The target is a META domain-containing protein from Tateyamaria.

Target sequence: MIRQCILAAAIVAAAACKSTAAGSGYGGPDTVWRLTTIDGAPAQAKTTLTFPNPGRIAGRAPCNSYFGPLNGTFPRFDAPAIASTRRACPDRSLESRYFAALRAAKSATRNGDTLILSDGSGRQRAVFKRAE

Starting binder sequence: SKEELREYIKLLNEYMNAAEKNPSPEMDKKGKELIKKYKPFLKEKFGDGFDKVIFEPMKNEDGKEVPQPFFILKPFEEMEKKMEEYLKSN

Folding the sequences together gives this model.
Amino acid sequence: MIRQCILAAAIVAAAACKSTAAGSGYGGPDTVWRLTTIDGAPAQAKTTLTFPNPGRIAGRAPCNSYFGPLNGTFPRFDAPAIASTRRACPDRSLESRYFAALRAAKSATRNGDTLILSDGSGRQRAVFKRAE
Amino acid sequence: SKEELREYIKLLNEYMNAAEKNPSPEMDKKGKELIKKYKPFLKEKFGDGFDKVIFEPMKNEDGKEVPQPFFILKPFEEMEKKMEEYLKSN
């Protein structure tokens, strides 16, 4: 009898661990945002943004991986200190524009599977579509 | 010297590729030693872009997380410009 109660408690704890921890407008830690537009132009690189933990962004830029702190909560976006690997790549110009857009962003808007990052003047700097 | 800078650039790229394919504690140590070896030269010539290097996981082709050196971008991009100018200064 006691062992069945332990099993039931373990099942409940496992279900609680599966909850979407982020709870913010960015989705959960498994949500992947794929870049579709940068500064009003279509983006063709496989560039992603994720929110793996509270206060952190991470993802893939055109040639490099990146992460950084995220200040504030949705809809405030403030990513002041992005760190990246430094592989040489032909898409470096697009990558630099992407990182500049992330650093300039001050706010986020979400409409379903679309995430938009805007700067302090309200200009849209990056548009993402939810990948998975 | 320019030769030292070219050597560093070559070795860093080779390290990053090798570490991604063959992650190990020995490879992580090799990467930290490479950064430590060149940091005084790079800092003296090009500024503080190398003051903070962070080893953080990145997924490789097999989905495994491997530590890789990450660089704080704003100061590093400024330093990269100086490095390019230095190589062209002959």

All structures and outcomes here are computed predictions, and none has been tested in the laboratory.

The first variant puts glutamate in place of the binder's Ile54, which rests against target Phe67, and proline in place of Lys74, which has no steady contact. The pair is predicted to hurt binding. The variant has no reliable placement on the target, so its contacts cannot be read. A charge is probably a poor partner for an aromatic ring, and proline may also disturb helix 3. The starting design remains the parent, the best design so far and the one that receives the next mutations.

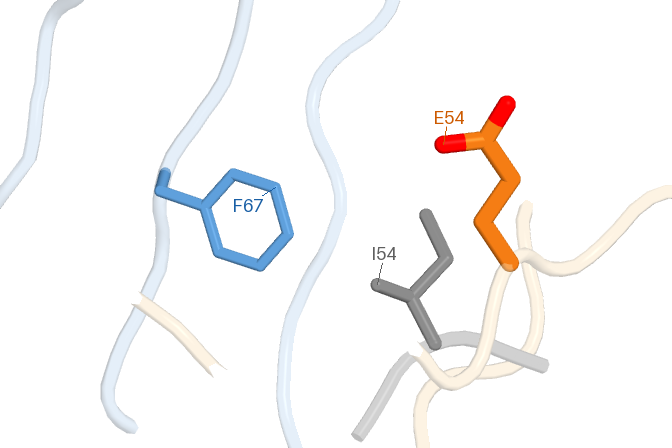
Glutamate at binder position 54 near target Phe67, overlaid on the parent's pose, with the old side chain gray, the new one orange and the target blue. The close-ups each come from a single predicted structure, whose polar contacts are dashed; the discussion ignores those that don't recur across predictions.

Next come leucine in place of Gln68, which grazes target Thr85 and Arg87, and tyrosines in place of Glu77 and Glu80, which form salt bridges from helix 3 to target Arg103 and Arg86. The bottom line is poorer predicted binding. Again no dependable pose emerges. Tyrosine cannot balance an arginine's charge, so removing both acids is a plausible cause.

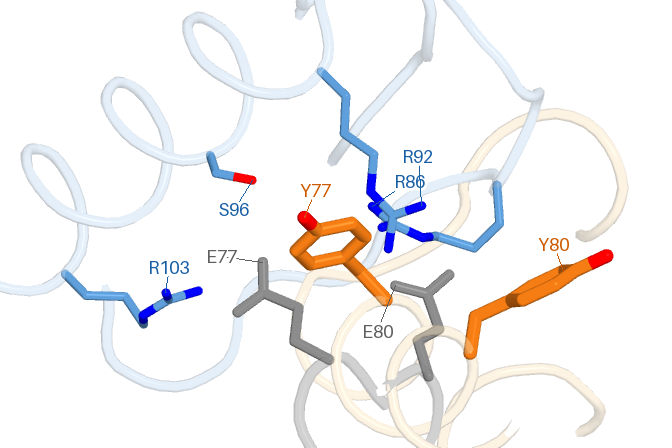
Tyrosines at binder positions 77 and 80, overlaid on the parent's pose, with target Arg86, Arg92, Ser96 and Arg103.

The third variant has threonine in place of Asn17, which hydrogen-bonds to target Arg87, and methionines in place of Ile54, against target Phe67, and Ile72, which brushes target Ile82 and Ala83. The computed call is worse. How it sits on the target is uncertain. Threonine may be too short to reach the arginine, and flexible methionine may fit less snugly than isoleucine.

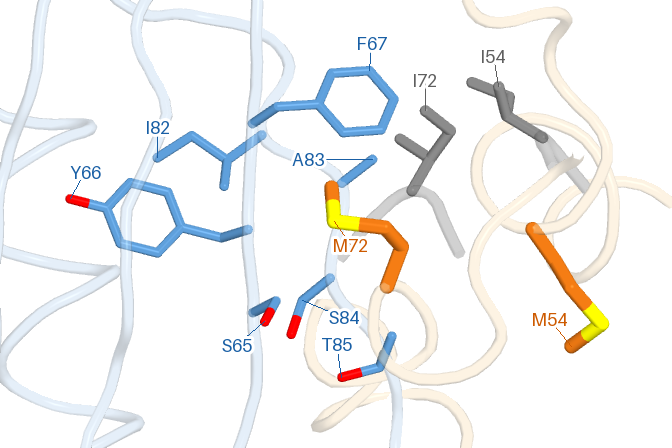
Methionines at binder positions 54 and 72, overlaid on the parent's pose, with target Ser65 to Phe67 and Ile82 to Thr85.

Glutamine in place of Glu20, a salt-bridge partner of target Arg87, comes with aspartate in place of Met58, which lies against target Ser65. Together they leave the modelled binder less sticky toward the target. No trustworthy pose is found. Neutralizing Glu20 gives up a charge pair, while aspartate may be costly to shield from water.

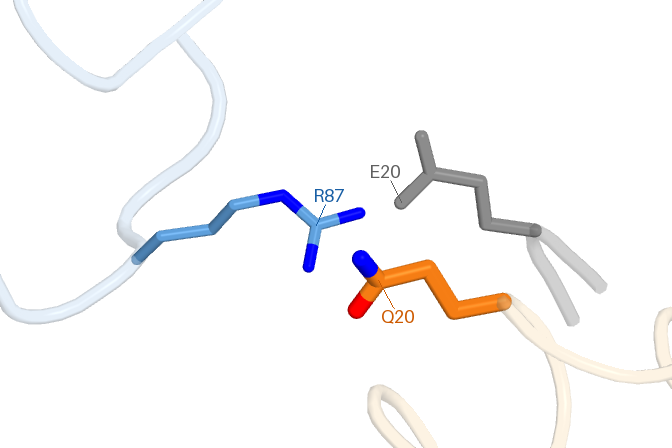
Glutamine at binder position 20 near target Arg87, overlaid on the parent's pose.

Now the binder takes valine in place of Met58, on strand 1 beside target Ser65, and tyrosine in place of Phe76, on helix 3 against target Arg86. In the prediction, this helps binding greatly. Both residues keep the same partners, so the contacts do not explain the gain. Valine suits a strand and may steady it, while tyrosine adds a polar tip near the arginine. Both mutations pass into the new parent.

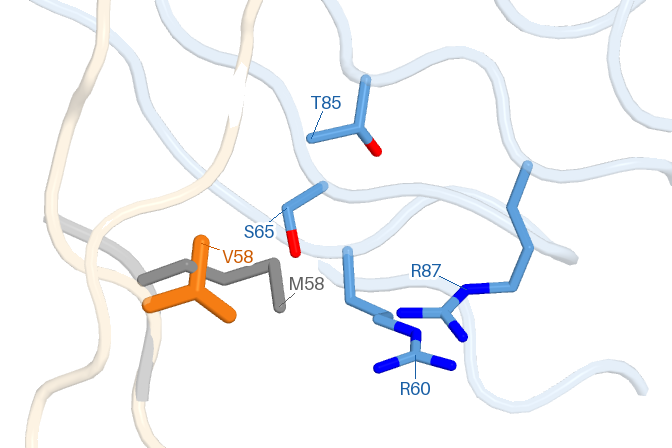
Valine at binder position 58 with target Arg60, Ser65, Thr85 and Arg87.

Alanines go in place of Val66, a strand 2 residue with no steady target contact, and Lys74, which only skims target Arg103. The result is much poorer predicted binding. Little changes at either position, but the binder's Val58 loses target Ser65. Trimming Val66 may loosen the binder's strands, an indirect way to damage an interface.

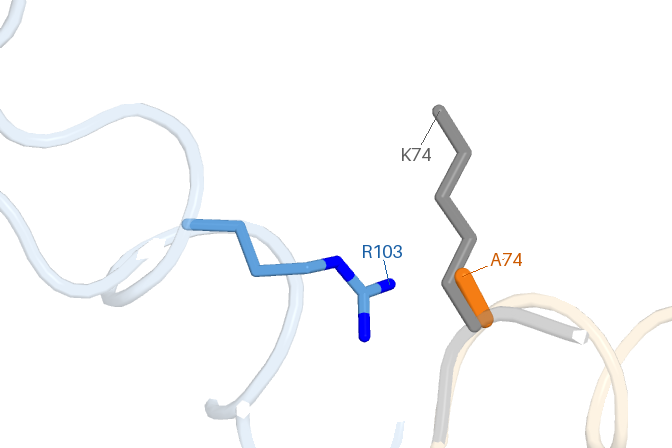
Alanine at binder position 74 near target Arg103.

The next variant has lysine in place of Glu4, which does not engage the target, and phenylalanine in place of Leu12, which lightly touches target Arg86. The computed verdict is no real difference. Lys4 makes no lasting contact and Phe12 still only grazes the arginine, so extra bulk apparently adds little. The parent stays.

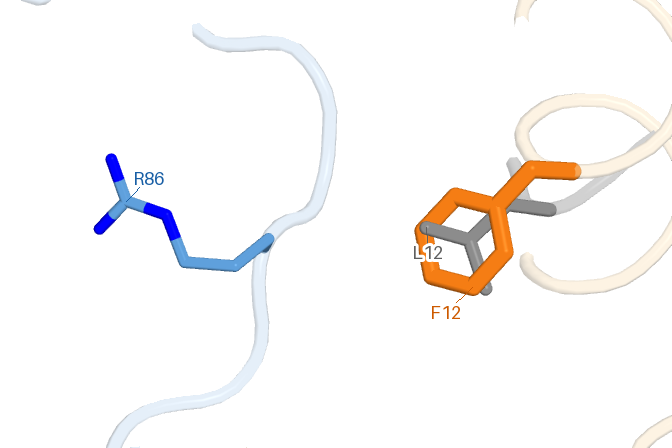
Phenylalanine at binder position 12 near target Arg86.

Glutamate goes in place of Lys36 on helix 2 and glutamine in place of Lys64 on strand 2, where neither lysine holds the target. The binder is predicted to be about as sticky as before. The new residues also stay clear, which suggests that removing positive charge here matters little. Neither mutation is kept.

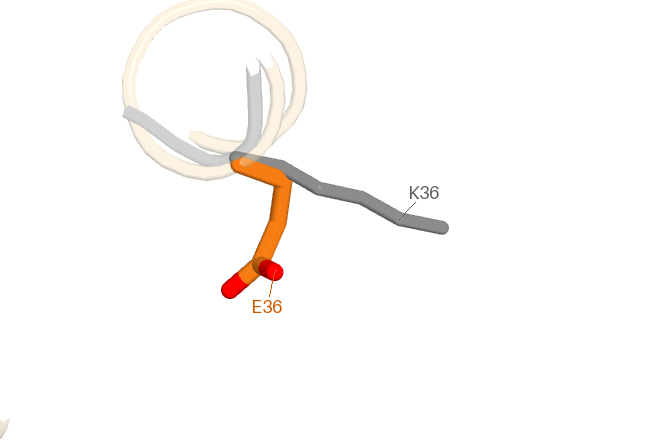
Glutamate at binder position 36, with no target residue close enough to draw.

Leucine in place of Phe70 alters a strand 2 ring that spans target Ser65 to Phe67 and Ala83 to Thr85. It comes with valine in place of Glu84, which pairs with target Arg92. These are predicted to hurt binding badly. Leu70 keeps target Phe67, Ala83 and Ser84 but loses Ser65, Tyr66 and Thr85. Val84 holds nothing, and the bridge from binder Glu56 to target Arg56 disappears. New contacts from binder Met16 and Gln68 apparently cannot offset the reduced coverage and lost charge pairs.

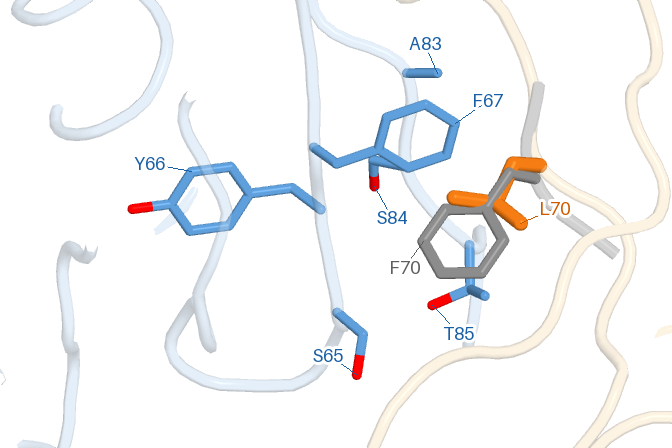
Leucine at binder position 70 with target Ser65 to Phe67 and Ala83 to Thr85.

Valine in place of the same Phe70 is combined with tyrosine in place of Leu73, which nestles against target Ile82, Ser84, Arg86 and Phe99 and shares a backbone hydrogen bond with Ile82. The upshot is far poorer predicted binding. The variant finds no convincing pose. Valine probably underfills one site, while tyrosine may crowd the other.

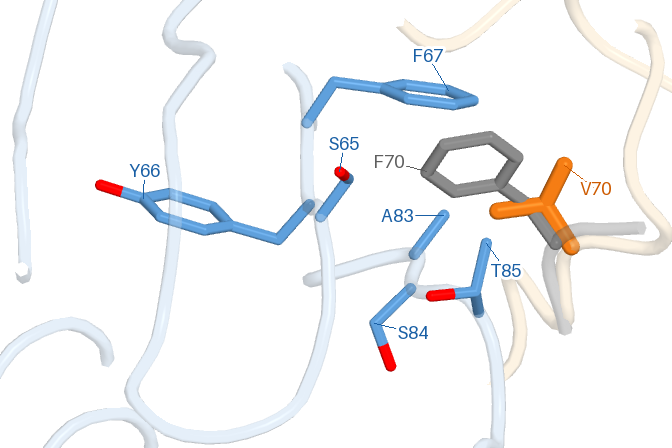
Valine at binder position 70 with target Ser65 to Phe67 and Ala83 to Thr85.

Histidine in place of Leu12, at the fringe of target Arg86, comes with alanine in place of Phe50, a loop residue with no steady target contact. The computed call is better. His12 still only brushes the arginine and Ala50 stays clear, so the contacts offer no explanation. A polar ring may suit this edge, although the loop mutation could equally be responsible. Both are carried forward.

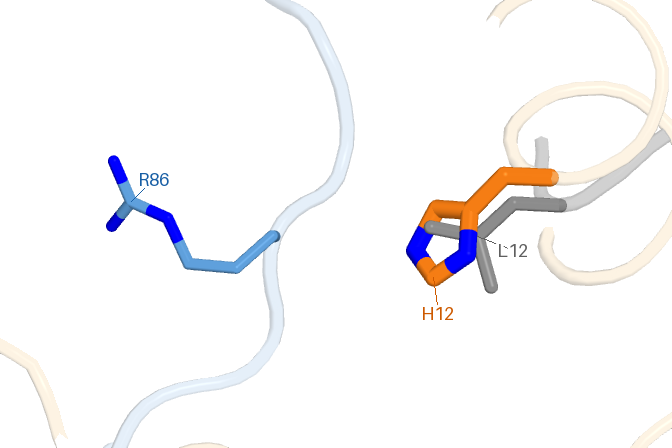
Histidine at binder position 12 near target Arg86.

On helix 1, aspartate goes in place of Asn13, which touches target Ala88 and hydrogen-bonds to its backbone, and glutamine in place of Met16, which lies across target Thr85 and Arg87. The modelled binder becomes much less sticky. Asp13 keeps its contacts, but Gln16 loses Thr85. Methionine's long nonpolar chain may fit better, though the new charge at position 13 could also cost something.

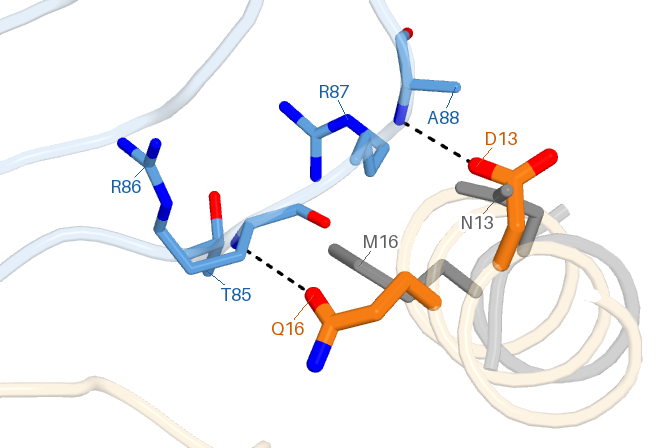
Aspartate at binder position 13 and glutamine at 16, with target Thr85, Arg86, Arg87 and Ala88.

The next variant carries glutamate in place of Lys30 on helix 2, asparagine in place of Lys52 in a loop, and tryptophan in place of Phe55 on strand 1. None of the old residues steadily touches the target. The set is predicted to help binding. The new residues make no steady contact either, but binder Glu80 gains a salt bridge to target Arg92. The effect is presumably indirect, perhaps through a subtly adjusted fold. All three join the parent.

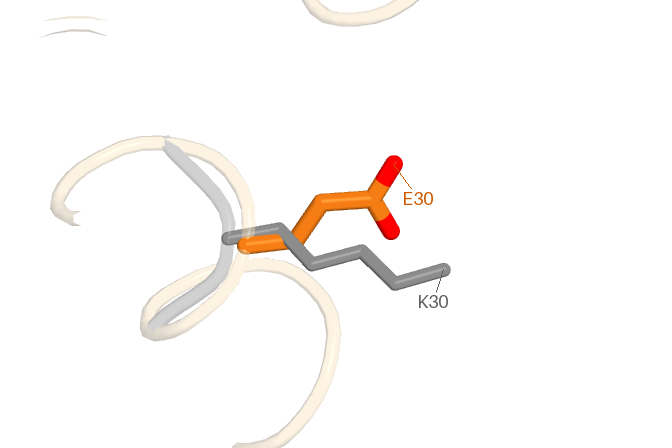
Glutamate at binder position 30, with no target residue close enough to draw.

Leucine goes in place of Met16, on target Thr85 and Arg87, lysine in place of Val58, on target Ser65, and isoleucine in place of Leu73, on target Ile82, Arg86 and Phe99. The outcome is poorer predicted binding. Leu16 loses Thr85, and Ile73 trades Arg86 for target Ala83 and Ser84. Lys58 hydrogen-bonds to Ser65 but brings its positive charge near target Arg60. Either repulsion or the altered packing could be responsible.

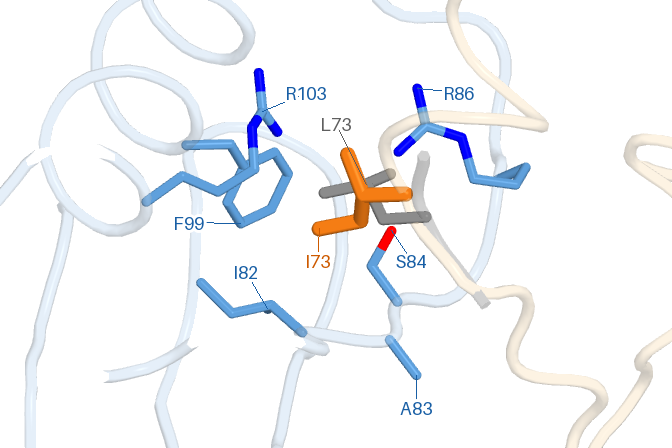
Isoleucine at binder position 73 with target Ile82, Ala83, Ser84, Arg86, Phe99 and Arg103.

Strand 2 receives valine in place of Glu65, which has no steady target contact, and isoleucine in place of Gln68, which skims target Ser65, Thr85 and Arg87. The computed verdict is worse. Val65 stays clear, Ile68 grazes only Thr85, and binder Val58 again loses target Ser65. The mutations may shift the strands slightly.

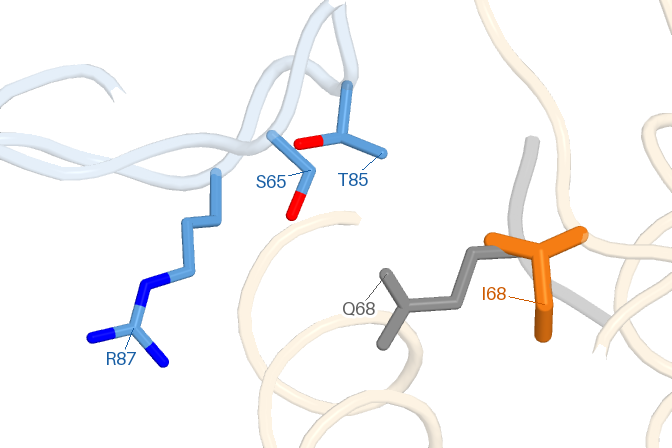
Isoleucine at binder position 68 with target Ser65, Thr85 and Arg87.

Arginine in place of Pro69, which brushes target Ser84 and Thr85, comes with tyrosine in place of the broadly contacting Phe70 and leucine in place of Glu84, the partner of target Arg92. Predicted stickiness falls sharply. Tyr70 keeps all the ring's contacts, but Leu84 forms no bridge and Arg69 only grazes Thr85. Binder Gln68 settles against target Thr85, while Val58 leaves target Ser65. Losing an acid and adding a positive charge probably suits this arginine-rich surface poorly, though the extra hydroxyl cannot be ruled out.

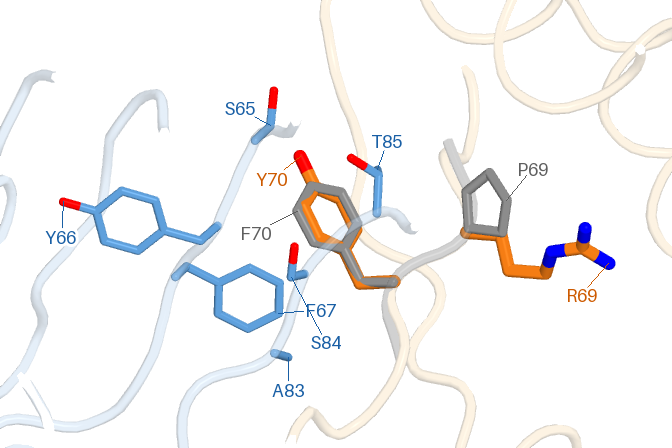
Arginine at binder position 69 and tyrosine at 70, with target Ser65 to Phe67 and Ala83 to Thr85.

Leucines go in place of Gln68, lightly touching target Ser65, Thr85 and Arg87, and Ile72, lightly touching target Ile82 and Ala83. This seems not to matter for predicted binding. Both contacts stay marginal, and binder Glu80 loses target Arg92, suggesting that this extra bridge is dispensable. Tolerance of Leu68 here also points toward the tyrosines as the trouble in the second variant. The parent is unchanged.

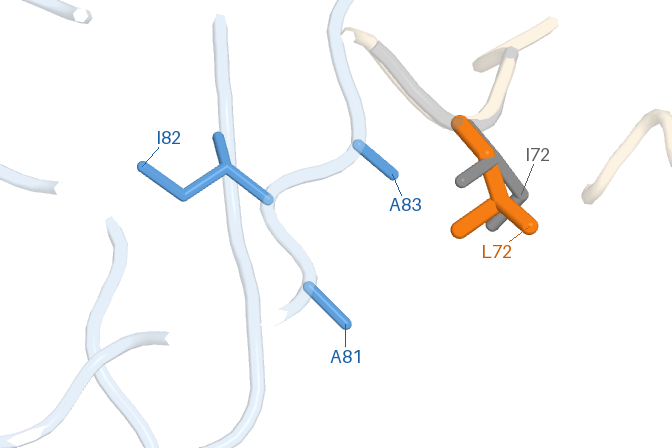
Leucine at binder position 72 with target Ala81, Ile82 and Ala83.

Methionine in place of Val58, on target Ser65, and phenylalanine in place of Tyr76, on target Arg86, restore two starting residues. They come with glutamine in place of Glu80, which bridges target Arg86 and Arg92. The bottom line is much poorer predicted binding. Positions 58 and 76 keep their partners and binder Gln68 gains packing on target Thr85, but Gln80 merely brushes the arginines. Both the lost charge and the reversal of a helpful pair probably contribute.

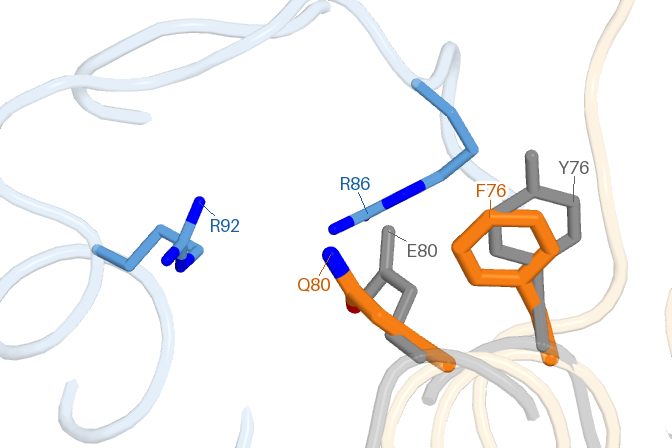
Phenylalanine at binder position 76 and glutamine at 80, with target Arg86 and Arg92.

The best design overall is the last parent, carrying His12, Glu30, Ala50, Asn52, Trp55, Val58 and Tyr76. It is predicted to bind far better than the start, with a confidently modelled interface in which His12 hydrogen-bonds to the backbone of target Arg86.

Final binder sequence: SKEELREYIKLHNEYMNAAEKNPSPEMDKEGKELIKKYKPFLKEKFGDGADNVIWEPVKNEDGKEVPQPFFILKPYEEMEKKMEEYLKSN

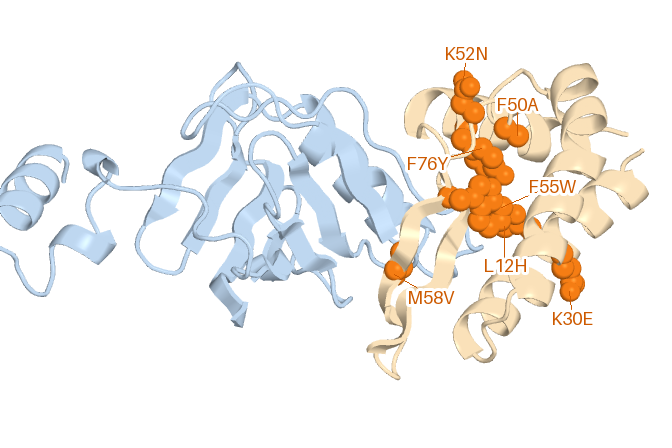
The final complex, with the target pale blue, the binder pale orange and side chains that differ from the start as orange spheres.

For this target, the predictions favor a nonpolar center bordered by acids. Binder Phe70 spans target Ser65 to Phe67 and Ala83 to Thr85, while the backbones of binder Phe71 and Leu73 hydrogen-bond to target Ser84 and Ile82. The preferred packing residues are methionine at 16, isoleucine at 54, valine at 58, leucine at 73 and tyrosine at 76. Binder glutamates 20, 56, 77, 80 and 84 meet target Arg87, Arg56, Arg103, Arg86 and Arg92, respectively, and His12, Asn13 and Asn17 add hydrogen bonds along the target's Arg86 to Ala88 loop.

The predictions discourage removing those acids, shrinking Phe70, placing charges at 54 or 58, and disturbing the binder strands beside target Ser65. Because every variant combines mutations, these preferences are inferences about each position.